Side-chain swaps in a minibinder against ATG12

The target is the ubiquitin-like protein ATG12 from Plasmodiidae.

Target sequence: MSDTIYYYFPHFNKKPDMRESLKLRRNKKVKVVFRNINGDTILKKNKILINGNETLASLSNFLQKIFNKNENIYLYINNTIKPNLDDFIYDLYELYKISDSLNISYSFTPAY

Starting binder sequence: SIRELIQAYREWLREFRSNMQQEMDHIKEYREAGSLSPSTLNILLNMMKDLIEEMIDVTEDLIRQLIEMIRNQ

The structures here are computed rather than measured, so every effect on binding is a prediction.

The first trial, E4W, lowers predicted affinity. The binder's E4, early in helix 1, has no steady contact with the target, and with tryptophan there the binder cannot be placed reliably. No lost contact explains this, and the starting binder remains the working design.

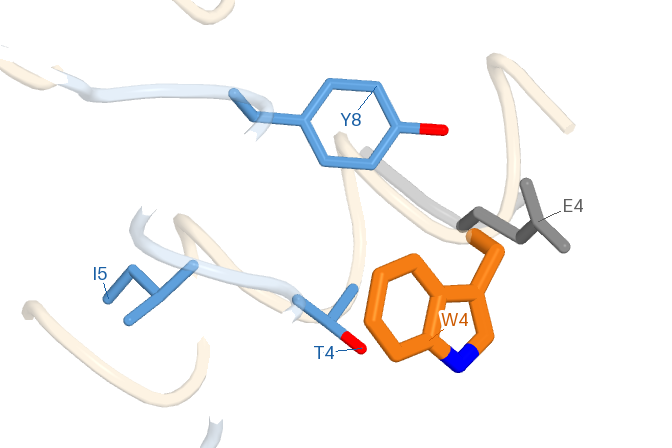
E4W laid onto the earlier design's pose, with the old side chain in gray, the new one in orange, and target residues T4, I5 and Y8 in blue. The close-ups each come from a single predicted structure, whose polar contacts are dashed; the discussion ignores those that don't recur across predictions.

My read on E54N is a probable loss in predicted affinity. On helix 2, the binder's E54 rests against the target's F12, while the asparagine variant has no dependable pose. The site may need glutamate's reach or its charge, and E54 stays.

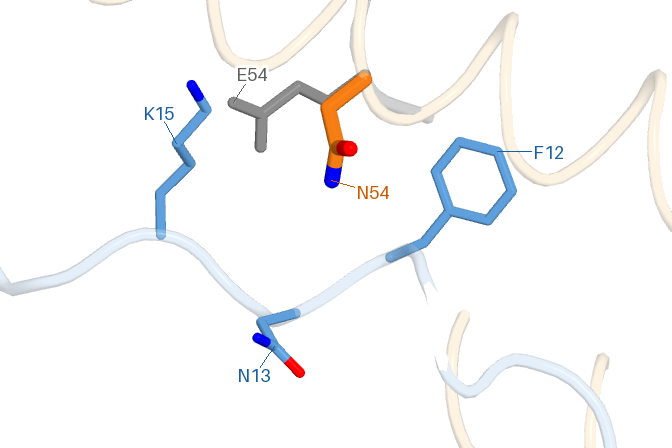
E54N with target residues F12, N13 and K15.

Built from the working design, the W12F variant is predicted to be the weaker binder. The tryptophan on helix 1 lies against the target's I5 and F12. Phenylalanine keeps an aromatic ring but leaves the binder's placement uncertain, so there are no new contacts to interpret. The swap is dropped.

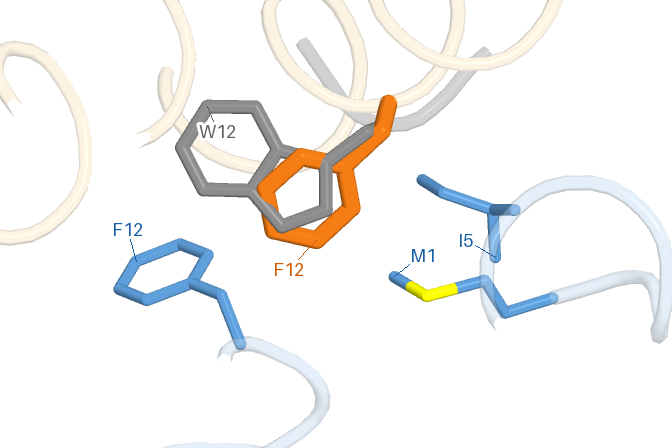
W12F laid onto the earlier design's pose, with target residues M1, I5 and F12.

Taken on its own, W12L appears to favor binding strongly in the model. Leucine keeps the contacts with the target's I5 and F12 and adds F9, although a few hydrophobic contacts elsewhere disappear. A compact, branched side chain may fit this nonpolar patch more easily than tryptophan's broad rings. W12L joins the working design.

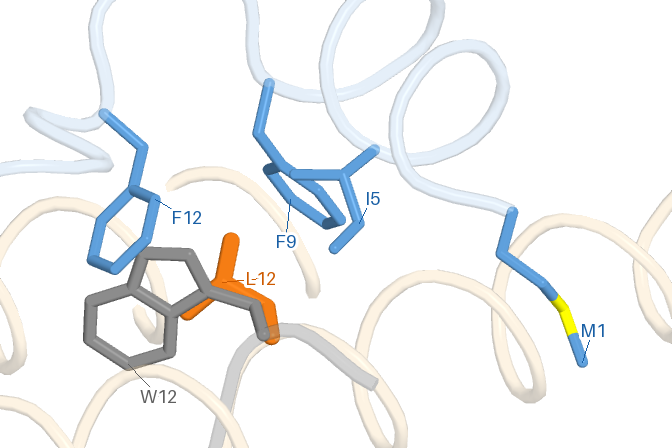
W12L with target residues M1, I5, F9 and F12.

The next trial evaluates I43L, which hurts predicted binding. The binder's I43, on helix 2, touches the target's Y90, D91 and E94. Leucine trades E94 for the target's L22, and the binder's M47 loses the target's S21. The two side chains are the same size, so the position of the branch probably matters. I43 stays.

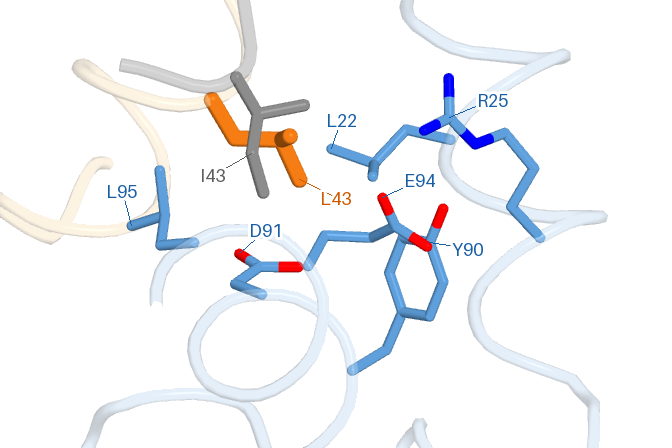
I43L with target residues L22, R25, Y90, D91, E94 and L95.

Computationally, the binder carrying L44I binds far less favorably than the working design. L44, also on helix 2, sits against the target's M18, whereas isoleucine finds no steady partner. On helix 1, the binder's N19 also loses the target's P16, and E23 loses a hydrogen bond to the backbone of the target's D17. Branching closer to the backbone may leave M18 out of reach and unsettle the surrounding fit. L44 is kept.

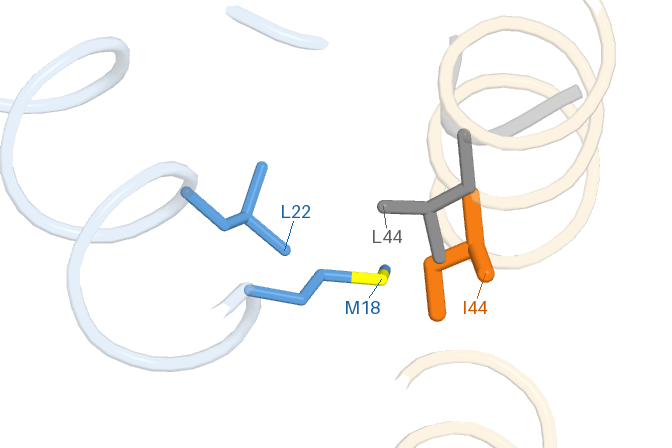
L44I with target residues M18 and L22.

For E23V, predicted affinity is improved. The binder's E23, on helix 1, hydrogen-bonds to the target's backbone at D17 and M18, but it also holds a negative charge close to that of D17. Valine simply nestles against M18, and several other contacts rearrange. Relief from charge repulsion plausibly outweighs the lost hydrogen bonds. The working design now carries W12L and E23V.

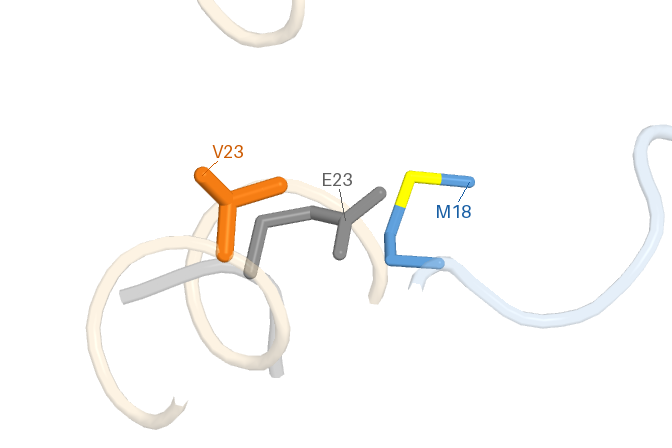
E23V with the old binder laid onto the new pose, beside target residue M18.

S39A probably makes no real difference to predicted affinity. In the working design, this serine near the start of helix 2 leans on the target's D91 and L92, and alanine does the same. The hydroxyl therefore seems dispensable, but the swap is not carried forward.

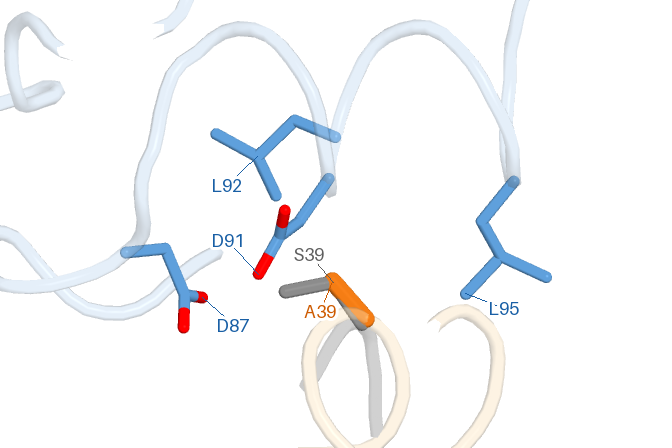
S39A with target residues D87, D91, L92 and L95.

The Q22R variant is expected to be a much weaker binder than the working design. Q22, on helix 1, both touches the target's M18 and hydrogen-bonds to its backbone. With arginine, no reliable complex emerges. A longer, positively charged side chain may be unable to reproduce that close polar fit, and Q22 stays.

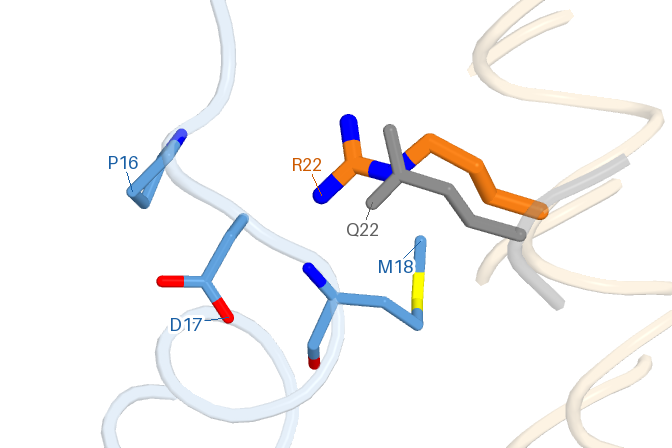
Q22R with target residues P16, D17 and M18.

By itself, E54F appears to disfavor binding in the model. The binder's E54 now forms a salt bridge with the target's K15 as well as touching F12. Phenylalanine keeps only the F12 contact. Together with the asparagine result, this suggests that the negative charge is useful here, and the glutamate remains.

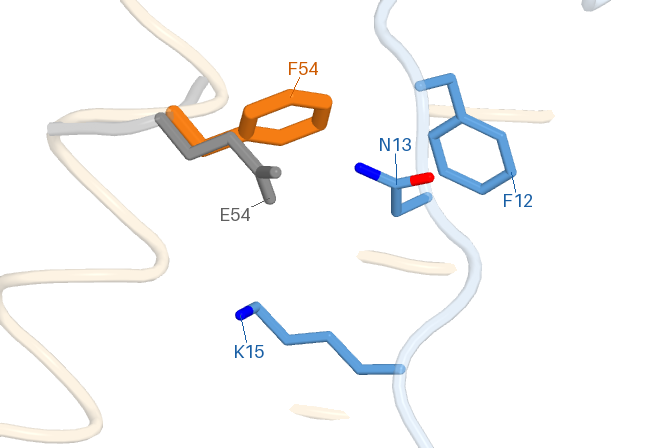
E54F with target residues F12, N13 and K15.

When L12T is evaluated, it neither helps nor hurts predicted binding. Threonine holds on to the target's I5 and F12 but gives up F9. Meanwhile, the binder's V58 reaches the target's F12, and E54 gains a hydrogen bond to the target's backbone at N13. These gains may offset the loss. The working design keeps L12.

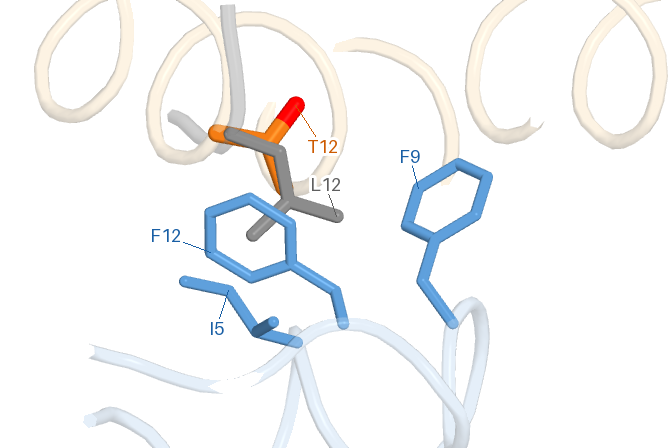
L12T with target residues I5, F9 and F12.

In computed binding, N19W compares unfavorably with the working design. The binder's N19, on helix 1, touches the target's M18. Tryptophan keeps that contact, reaches the target's K15 and hydrogen-bonds to the backbone of P16. Along the same helix, however, L12 loses the target's I5 and H26 loses its hydrogen bond to the target's R19. The added bulk may gain local contacts at the expense of the whole helix's fit. N19 stays.

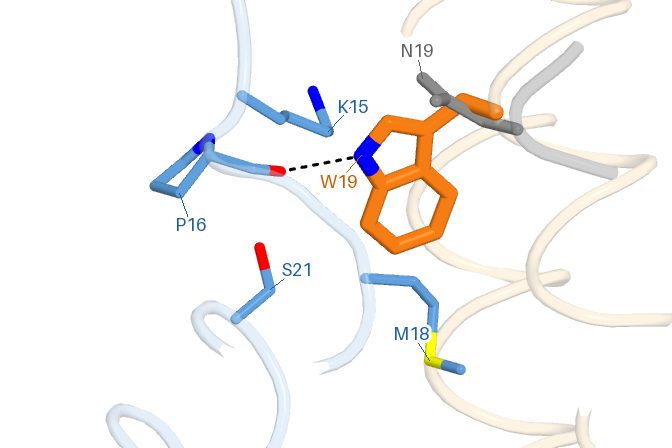
N19W with target residues K15, P16, M18 and S21.

With L12F, predicted affinity is essentially unaltered. Leucine touches the target's I5, F9 and F12, while phenylalanine touches only the last of these. Phenylalanine fell below even tryptophan in the starting binder, so its effect may depend on the rest of the design, which now includes E23V. The contacts do not explain the tie, and L12 remains.

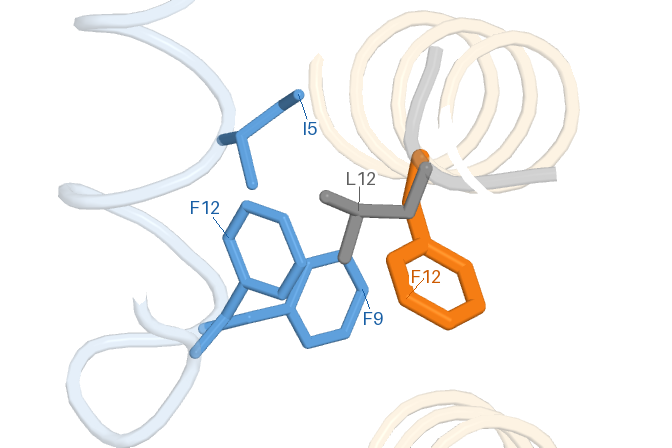
L12F with target residues I5, F9 and F12.

I read E4Y as probably no real change in modeled affinity. In the working design, the binder's E4 lies against the target's Y8 and hydrogen-bonds to it. Tyrosine keeps the contact without the bond, which suggests that the bond adds little or that the ring makes up for it. E4 is retained.

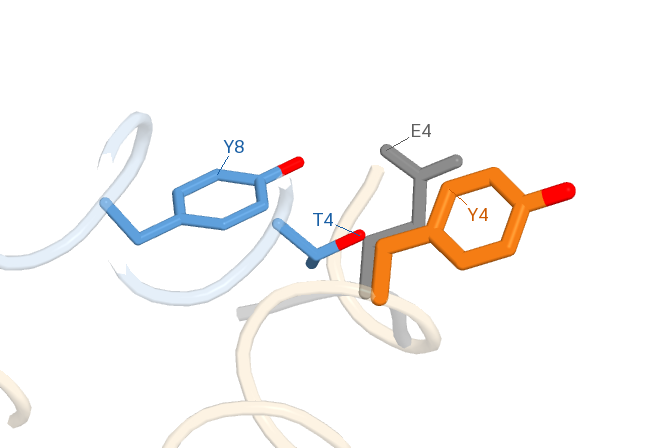
E4Y with target residues T4 and Y8.

Made from the working design, the H26L variant is predicted to be the stronger binder. H26, on helix 1, touches the target's R19 and hydrogen-bonds to it. Leucine gives up the bond but covers both M18 and R19. The binder's Y30 also gains a contact with the target's L22 and a hydrogen bond to the target's R26. A nonpolar side chain probably suits the surface formed by methionine and the carbon stem of arginine. H26L is carried forward.

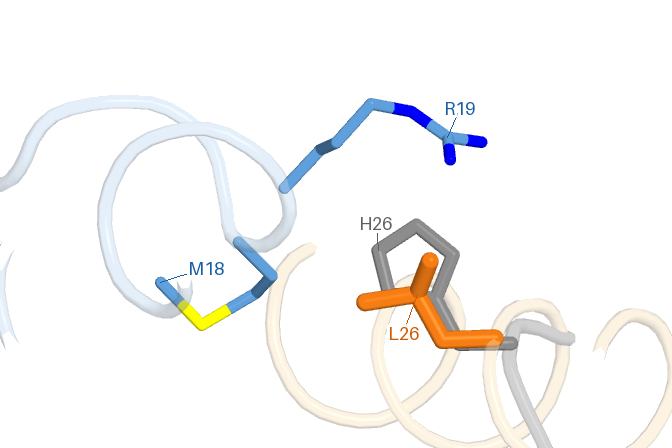
H26L with target residues M18 and R19.

Taken alone, E4L appears neutral for predicted binding. Like tyrosine, leucine stays against the target's Y8 and loses glutamate's hydrogen bond. The binder's E11 picks up a hydrogen bond to the target's S2, which may compensate. The working design is unchanged.

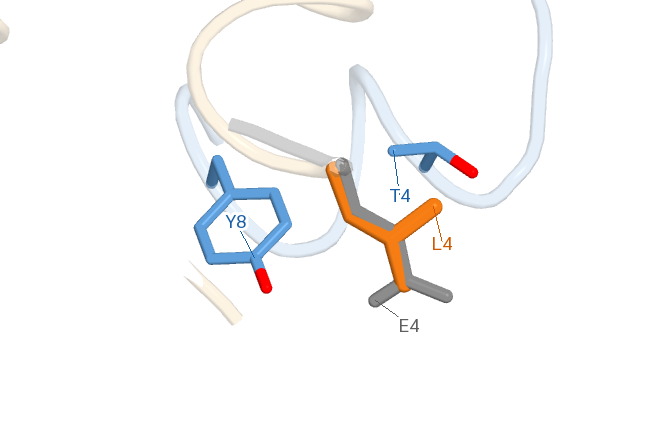
E4L with target residues T4 and Y8.

Another trial evaluates Q22F, which hurts predicted binding. Phenylalanine touches the target's M18 and R19, but its ring cannot make glutamine's hydrogen bond to the M18 backbone. The binder's L26 also loses both M18 and R19, and Y30 loses its bond to the target's R26. The ring may be crowding out a useful neighbor, and the swap is dropped.

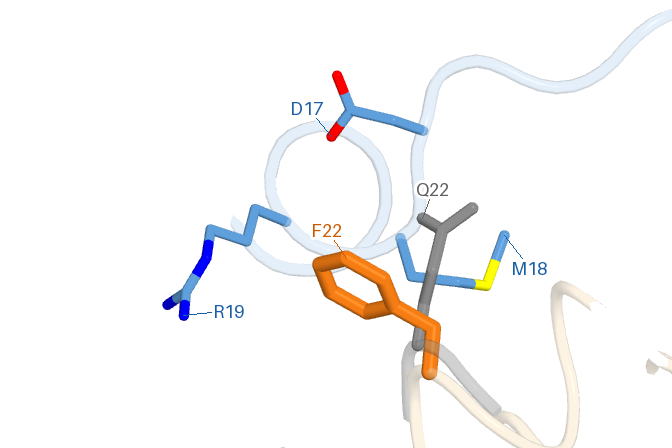
Q22F with target residues D17, M18 and R19.

The best design in the series carries W12L, E23V and H26L. It is predicted to bind far better than the starting binder, and its interface is modeled with confidence.

Final binder sequence: SIRELIQAYRELLREFRSNMQQVMDLIKEYREAGSLSPSTLNILLNMMKDLIEEMIDVTEDLIRQLIEMIRNQ

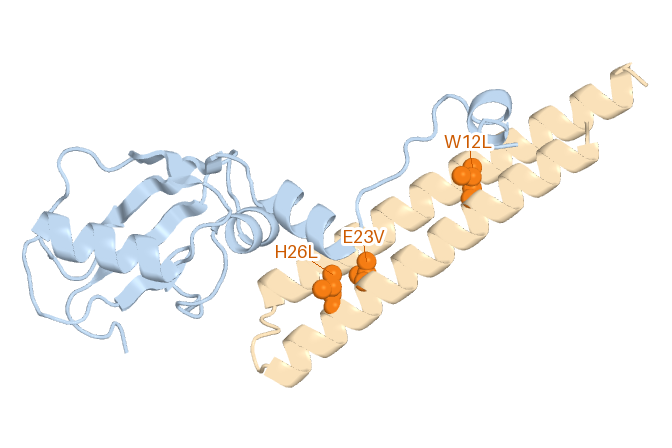
The whole final complex, with the target in pale blue, the binder in pale orange and the side chains that differ from the start as orange spheres.

The predictions favor a binder that surrounds the target's M18 with modestly sized nonpolar side chains: V23 and L26 from helix 1, and L44 and M47 from helix 2. A second patch, the target's I5, F9 and F12, is well served by leucine at binder position 12, although threonine and phenylalanine do about as well once V23 is present. Shape seems to matter even between isomers, with isoleucine preferred at binder position 43 and leucine strongly preferred at 44.

The predictions also favor keeping two polar binder residues with specific partners: Q22, which hydrogen-bonds to the target's backbone at M18, and E54, which pairs with the target's K15. Binder position 39 accepts alanine, and position 4 accepts tyrosine or leucine, though tryptophan there fares worse in the starting binder. The models argue against a negative charge beside the target's D17, tryptophan at binder positions 12 or 19, and larger replacements for Q22, even when the bigger side chain makes new contacts of its own.